# Nanobody mutations at the surface of a DUF2087 domain

Target, a DUF2087 domain-containing protein from Gammaproteobacteria: MTALEEAEDLLRKLLRPGRLQGFPSHPDRRDTVLAVAAGALMRRHPYGEKEINELLIDWLKSVRARIDHVTLRRRMVDCGFLKRTRDGSRYLLNYGRVAGVLGDPAPRVDAGVILANARHRTTRT

Starting nanobody (VHH): QVQLQESGGGLVQAGGSLRLSCAASGSSISNNLVGWYRQAPGKQREFVAISAITVTLYAGSVKGRFTISRDNAKNTVYLQMNSLEPEDTAVYYCNVDMLGREYWGQGTQVTVSA

A model of the two together, with the target as the first chain:
Amino acid sequence: MTALEEAEDLLRKLLRPGRLQGFPSHPDRRDTVLAVAAGALMRRHPYGEKEINELLIDWLKSVRARIDHVTLRRRMVDCGFLKRTRDGSRYLLNYGRVAGVLGDPAPRVDAGVILANARHRTTRT
Amino acid sequence: QVQLQESGGGLVQAGGSLRLSCAASGSSISNNLVGWYRQAPGKQREFVAISAITVTLYAGSVKGRFTISRDNAKNTVYLQMNSLEPEDTAVYYCNVDMLGREYWGQGTQVTVSA
Repeated sequence: MTALEEAEDLLRKLLRPGRLQGFPSHPDRRDTVLAVAAGALMRRHPYGEKEINELLIDWLKSVRARIDHVTLRRRMVDCGFLKRTRDGSRYLLNYGRVAGVLGDPAPRVDAGVILANARHRTTRT
Repeated sequence: QVQLQESGGGLVQAGGSLRLSCAASGSSISNNLVGWYRQAPGKQREFVAISAITVTLYAGSVKGRFTISRDNAKNTVYLQMNSLEPEDTAVYYCNVDMLGREYWGQGTQVTVSA
């Protein structure tokens, strides 16, 4: 099974209740969720804090999470998916970290679509 | 391979408007991030606008005057530029960010005369 297929399978399980309820405690699963969230960012854009907060809030809404964006941003930095610039004023996507989890070239995993598909499963046979 | 074709540039008087288009072929832009950047002679390329899933970001110098949009059915990104100023003169580049791969157009010239 490819890293993409593993990430999608994990998200289907986590989103089965109809929302992302929290970060997984297991490091491998946590890193997968963070790598998918990091895919909402442009690879080479140095974000200001307000800018990255808007994108993270948007991503959290797409998975109906009750996790606040400051918590998500801190986890992304602590786990290496975001880097701060040398002067500390900006955030950059750490593509190498993302690719280490999702494969290279890293695919964009749309967790919102995975959630939408999970919510439609009651009509199939 | 994704190819990007920009159009809509030209010469316009200050206060005027232009609409830039960027038609993508070879892959869908629907689930990807798209943006516009610009480069004036002798300057570094600078960010103009980014369209994420539902959120858009703008450079401070263009907020309220420029609007990024997209038509996923036509696989096309737009930049509506209003209240143009001479300082907006630059080559404008379309960008599609597919995370593991990144594509750029060849650019379209926008010239704003006083």

Numbering is sequential along each chain, without an antibody scheme. The target site comprises a loop running from L41 to Y47, a helix bearing E51, L55 and D58, and a second loop spanning P105 to R108. All structures and binding outcomes here are computed, not measured.

## CDR3 and the target loops

Round 1 tests D97E. Binder D97 packs on target M42, hydrogen-bonds to the R43 backbone, and holds R108 through a salt bridge and a backbone hydrogen bond. Applied to this binder, the mutation is predicted to be strongly detrimental to binding. No reliable bound arrangement emerges. Since the charge is unchanged, the extra methylene probably does not fit here.

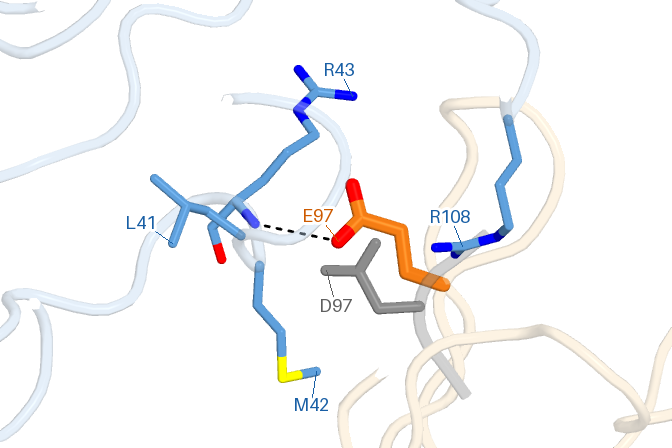
D97E near target L41, M42, R43 and R108, with the old side chain gray, the new one orange and target residues blue. The close-ups each come from a single predicted structure, whose polar contacts are dashed; the discussion ignores those that don't recur across predictions.

Round 2 combines N32L, N95F and G100E. Binder N32 hydrogen-bonds to target R108, N95 grazes M42, and G100 makes a backbone-to-backbone hydrogen bond with A106. The trio leaves the nanobody a much weaker predicted binder. F95 packs on M42, but L32 has no stable partner, and E100 trades A106 for target R43, Y95 and P105. D97 also loses hydrogen bonds, suggesting a displaced CDR3, though no single mutation can be blamed.

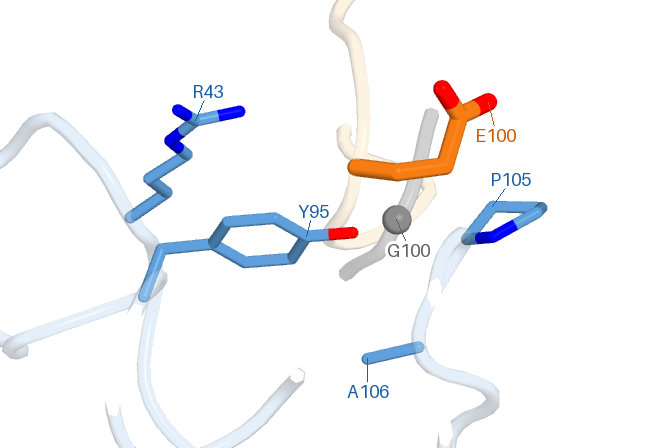
G100E with target R43, Y95, P105 and A106.

Round 3 makes one change, N95L, where the asparagine only brushes target M42. The predicted hold on the target is tighter. L95 packs on M42, and binder V55 gains contact with target E54. A nonpolar side chain likely suits the methionine better than an amide does. This becomes the working design.

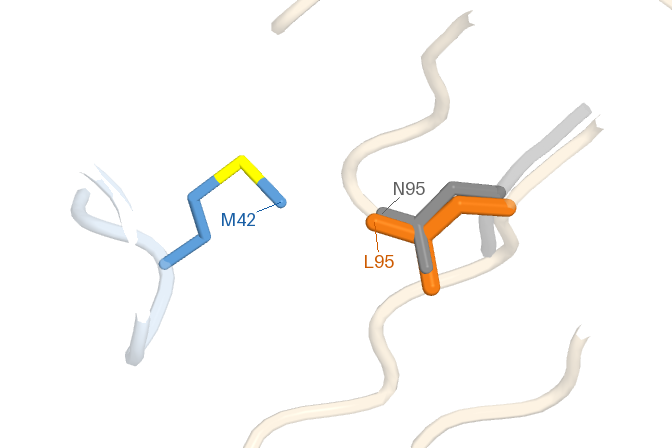
N95L beside target M42.

## Around target M42 and R108

Round 4 tests L33P, replacing a leucine that packs on target A40, L41, M42 and R108. Applied to the working design, it is predicted to be detrimental to binding and is dropped. P33 retains only M42 and R108, so in this setting the shorter side chain seems to cover too little of the loop.

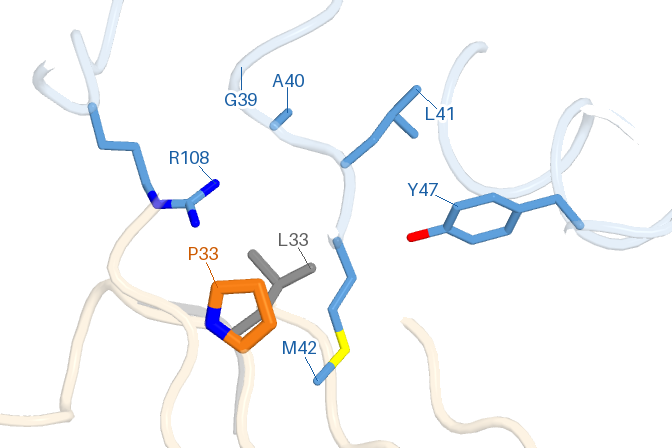
L33P with target G39, A40, L41, M42, Y47 and R108.

Round 5 introduces G100V at the glycine whose backbone bonds to target A106. It leaves the nanobody a far weaker predicted binder. V100 packs on target P105, but the hydrogen bond disappears, as do the contacts of binder L99 with A106 and R101 with P105. Glutamate also lost this bond, so the loop may need a conformation that glycine adopts most easily.

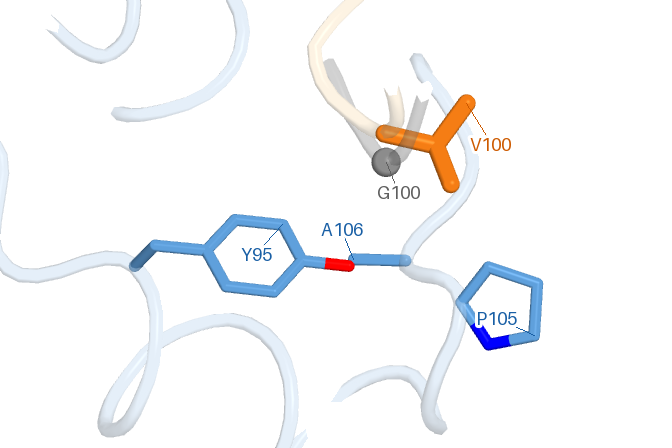
G100V with target Y95, P105 and A106.

The change in round 6 is I50T, at an isoleucine resting on target M42 and H45. The modelled hold is much looser. T50 reaches only M42, and binder L95 and D97 both lose their packing on that methionine. The larger, nonpolar isoleucine appears to support the whole cluster.

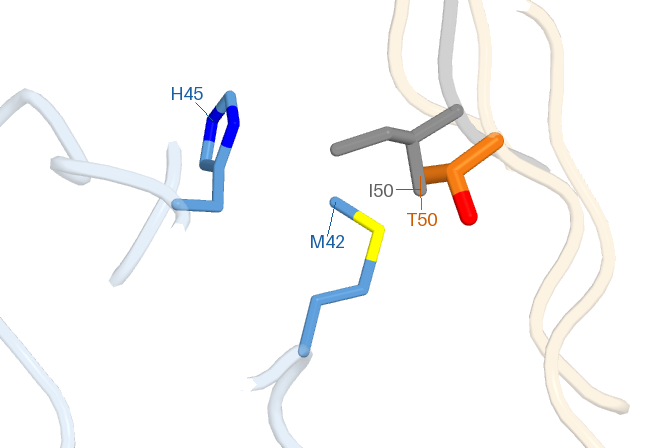
I50T with target M42 and H45.

## The D58 helix and the neighboring M42 patch

Round 7 combines A52G, V55A and M98L. Binder A52 grazes target L55, V55 packs on E54, L55 and D58, and M98 lightly contacts A106 and R108. Together the mutations are predicted to benefit binding, and all are carried forward. G52 and L98 make only light contacts, but the backbones of binder I53, T54 and A55 now hydrogen-bond to target D58, while D97 loses its bond to R43. Smaller side chains may let CDR2 settle against the carboxylate, although no mutation is tested separately.

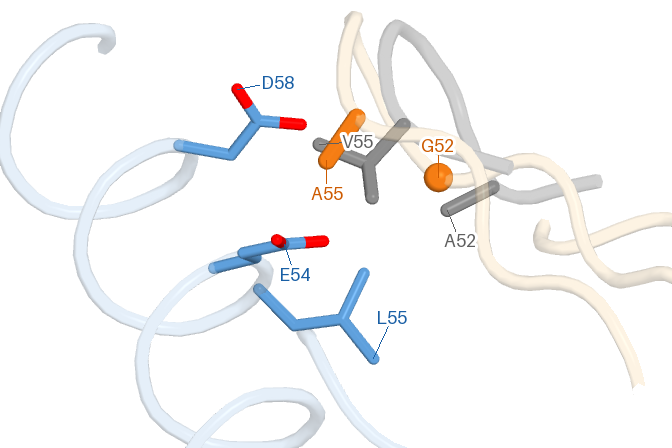
V55A and A52G with target E54, L55 and D58.

Round 8 tests V34M, at a valine with no persistent target contact. It leaves the nanobody a weaker predicted binder. M34 skims target M42, and binder D97 regains its bond to R43. These contacts do not explain the decline.

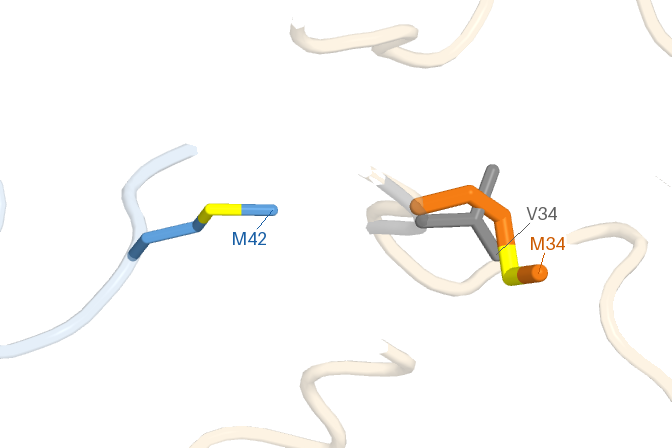
V34M near target M42.

The change in round 9 is L95N, which returns the leucine packed on target M42 to asparagine. The predicted hold is much looser. N95 hardly reaches M42, and binder A55 loses its backbone bond to target D58, though D97 recovers its bond to R43. Read with round 3, this supports a need for nonpolar packing at binder position 95.

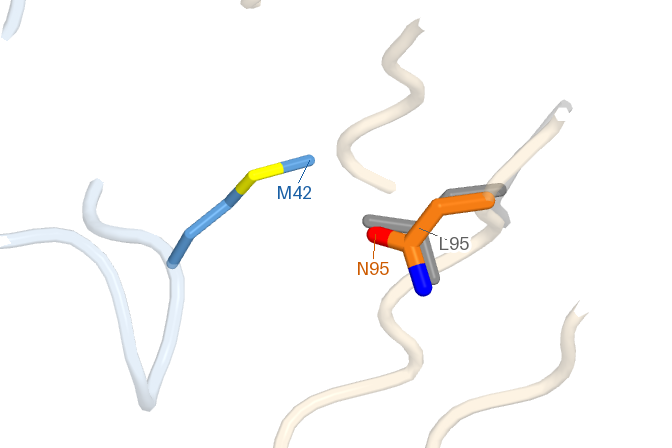
L95N beside target M42.

## CDR1 and CDR3 along the P105–R108 loop

Round 10 combines N32P, L33P and D97S. Binder N32 hydrogen-bonds to target R108, L33 packs on A40, L41 and M42, and D97 contacts M42 and forms the R108 salt bridge. The set is predicted to be beneficial for binding and becomes the working design. P32 packs on R108, P33 lies on A40 and M42, and S97 makes only glancing contacts. The salt bridge is gone, but R108 gains a backbone hydrogen bond from binder N31 and packing from L98. The prolines may stiffen CDR1 in a shape that suits this arrangement. L33P was unfavorable alone, so either its context matters or the other mutations outweigh it.

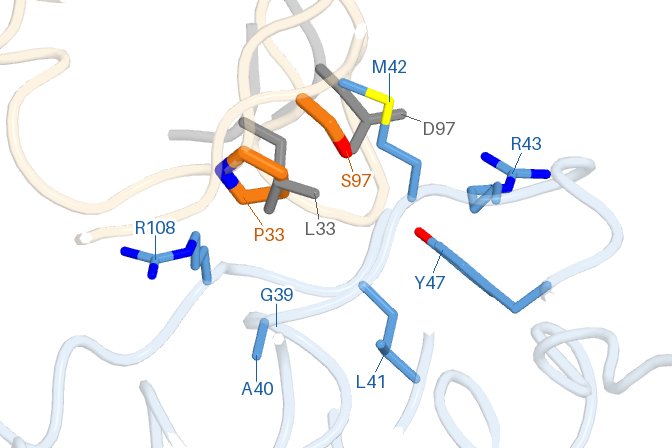
L33P and D97S with target G39, A40, L41, M42, R43, Y47 and R108.

Round 11 tests Y58S, L99I and G100D. Binder Y58 brushes target E51, L99 packs on G39, V98, A106, P107 and R108, and G100 bonds to A106. The combination leaves the nanobody a weaker predicted binder. S58 has no lasting contact, and I99 shifts toward target L93 and Y95, away from P107 and R108. D100 exchanges A106 for R43, Y95 and P105. This echoes the earlier glycine replacements, but the blame cannot be apportioned.

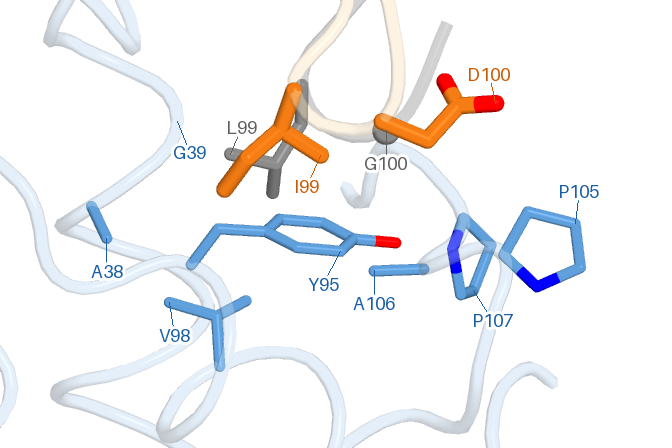
L99I and G100D with target A38, G39, Y95, V98, P105, A106 and P107.

The changes in round 12 are I53T, Y58G and L99N. Binder I53 packs on target D58 and bonds to it through the backbone, Y58 grazes E51, and L99 lies between G39, V98 and the A106–R108 stretch. The computed hold is far looser. T53 keeps D58 and adds target S62, G58 has no steady partner, and N99 only skims its surroundings. Both CDR1 prolines lose contacts too. Placing an amide in leucine's largely nonpolar niche is a plausible cause, though it is not isolated.

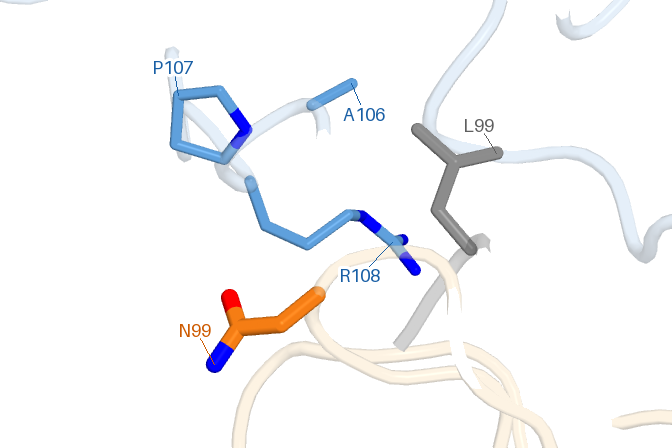
L99N with target A106, P107 and R108, the old binder laid onto the new pose.

## CDR2 and its flanking loops

Round 13 combines I50H, T54P and L57P. Binder I50 rests on target M42 and H45, T54 hydrogen-bonds to D58 through backbone and side chain, and L57 packs on Y47, E51 and L55. The set is predicted to be severely detrimental to binding, and no trustworthy complex is obtained. Proline lacks both the backbone NH and the hydroxyl of threonine, so it probably cannot serve D58. The other mutations may disrupt packing as well.

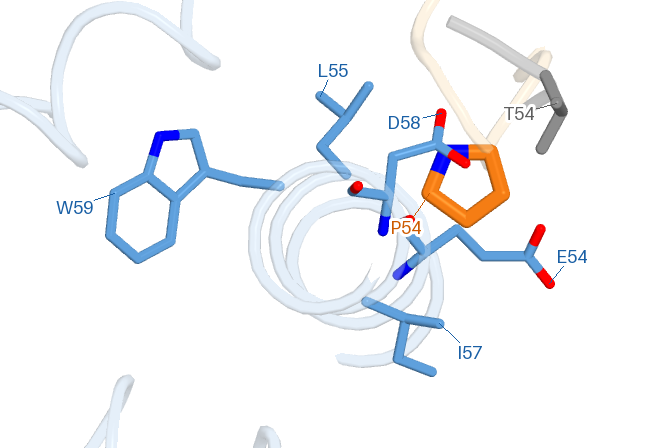
T54P with target E54, L55, I57, D58 and W59, the variant laid onto the earlier design's pose.

Round 14 tests G52K, at a glycine in slight contact with target L55 and D58. It leaves the nanobody a far weaker predicted binder, with no dependable docking position. Although D58 offers an opposite charge, there is probably too little room for lysine.

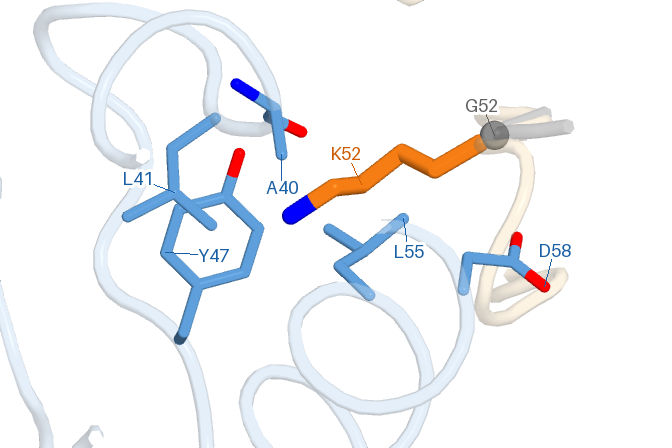
G52K with target A40, L41, Y47, L55 and D58, the variant laid onto the earlier design's pose.

The changes in round 15 are V34W, A55F and R101M. Binder V34 now grazes target M42, A55 packs on E54 and bonds to D58 through its backbone, and R101 rests on P105. The predicted hold is much looser. Each replacement keeps its predecessor's contacts, but binder P32 and L98 lose target R108, which P33 picks up while losing A40. Added bulk may shift the neighboring loops, but the contacts do not single out a cause.

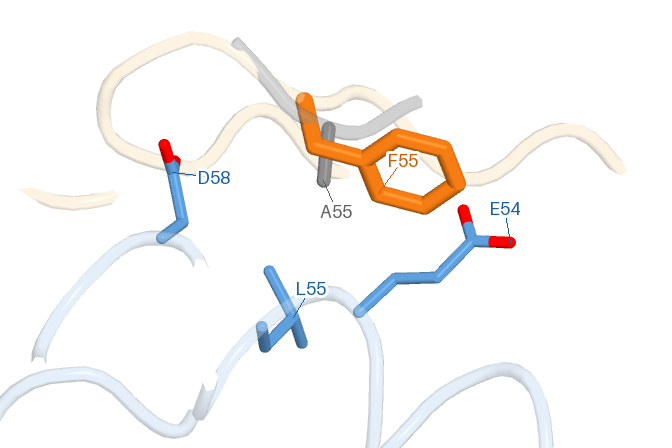
A55F with target E54, L55 and D58.

Round 16 combines N31Y, G52F and L99I. Binder N31 hydrogen-bonds to target R108 and D110, G52 skims L55 and D58, and L99 packs on G39, V98 and A106–R108. The set is predicted to be strongly detrimental to binding. Y31 reaches target V113 but loses the D110 hydrogen bond, F52 packs on M42 and L55, and I99 again leaves P107 and R108. Both CDR1 prolines lose contacts. Crowding at position 52 would agree with the lysine result, though any of the mutations could contribute.

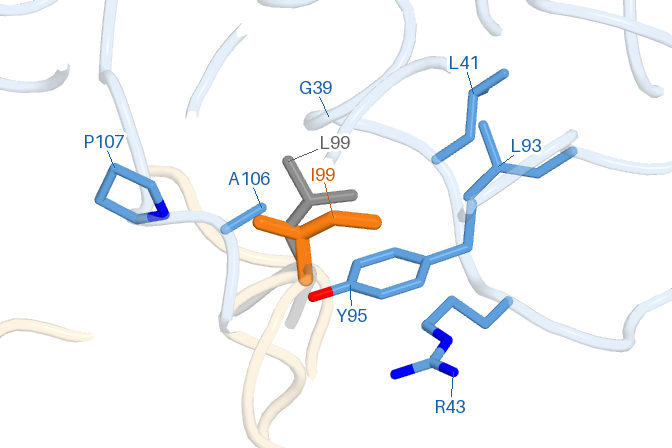
L99I with target G39, L41, R43, L93, Y95, A106 and P107.

## The complex and its requirements

The best design, from round 10, carries N32P, L33P, A52G, V55A, N95L, D97S and M98L. It is predicted to bind far better than the starting nanobody, with a confidently modelled interface.

Its sequence: QVQLQESGGGLVQAGGSLRLSCAASGSSISNPPVGWYRQAPGKQREFVAISGITATLYAGSVKGRFTISRDNAKNTVYLQMNSLEPEDTAVYYCLVSLLGREYWGQGTQVTVSA

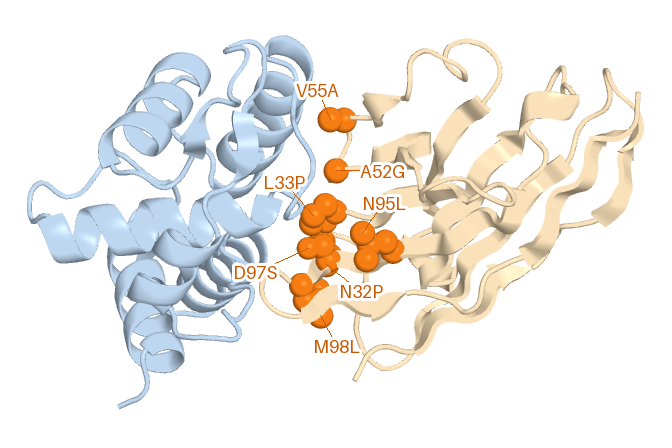
The whole final complex, with the target pale blue, the binder pale orange and side chains that differ from the start as orange spheres.

The predictions favor nonpolar side chains around target M42, especially isoleucine at binder position 50 and leucine at 95. On the helix, they favor a compact CDR2, with small residues at 52 and 55, the backbone of 53–55 and the T54 hydroxyl bonding to target D58, and binder L57 covering target Y47, E51 and L55.

Along the target's P105–R108 loop, the favored design keeps leucine at binder 99 and glycine at 100, preserving the backbone bond to A106. Target R108 can do without a salt bridge when the binder's N31 backbone, P32 and L98 surround it. Binder F47 on target H45 and the salt bridge from E102 to target R44 are present in both the starting and best designs, but are untested.

The predictions argue against glutamate at binder 97, polar residues at 50 or 95, bulk at 34 or 52, and replacing G100. Less certainly, because the evidence comes from combined mutations, they also disfavor replacing L99 or placing prolines in CDR2.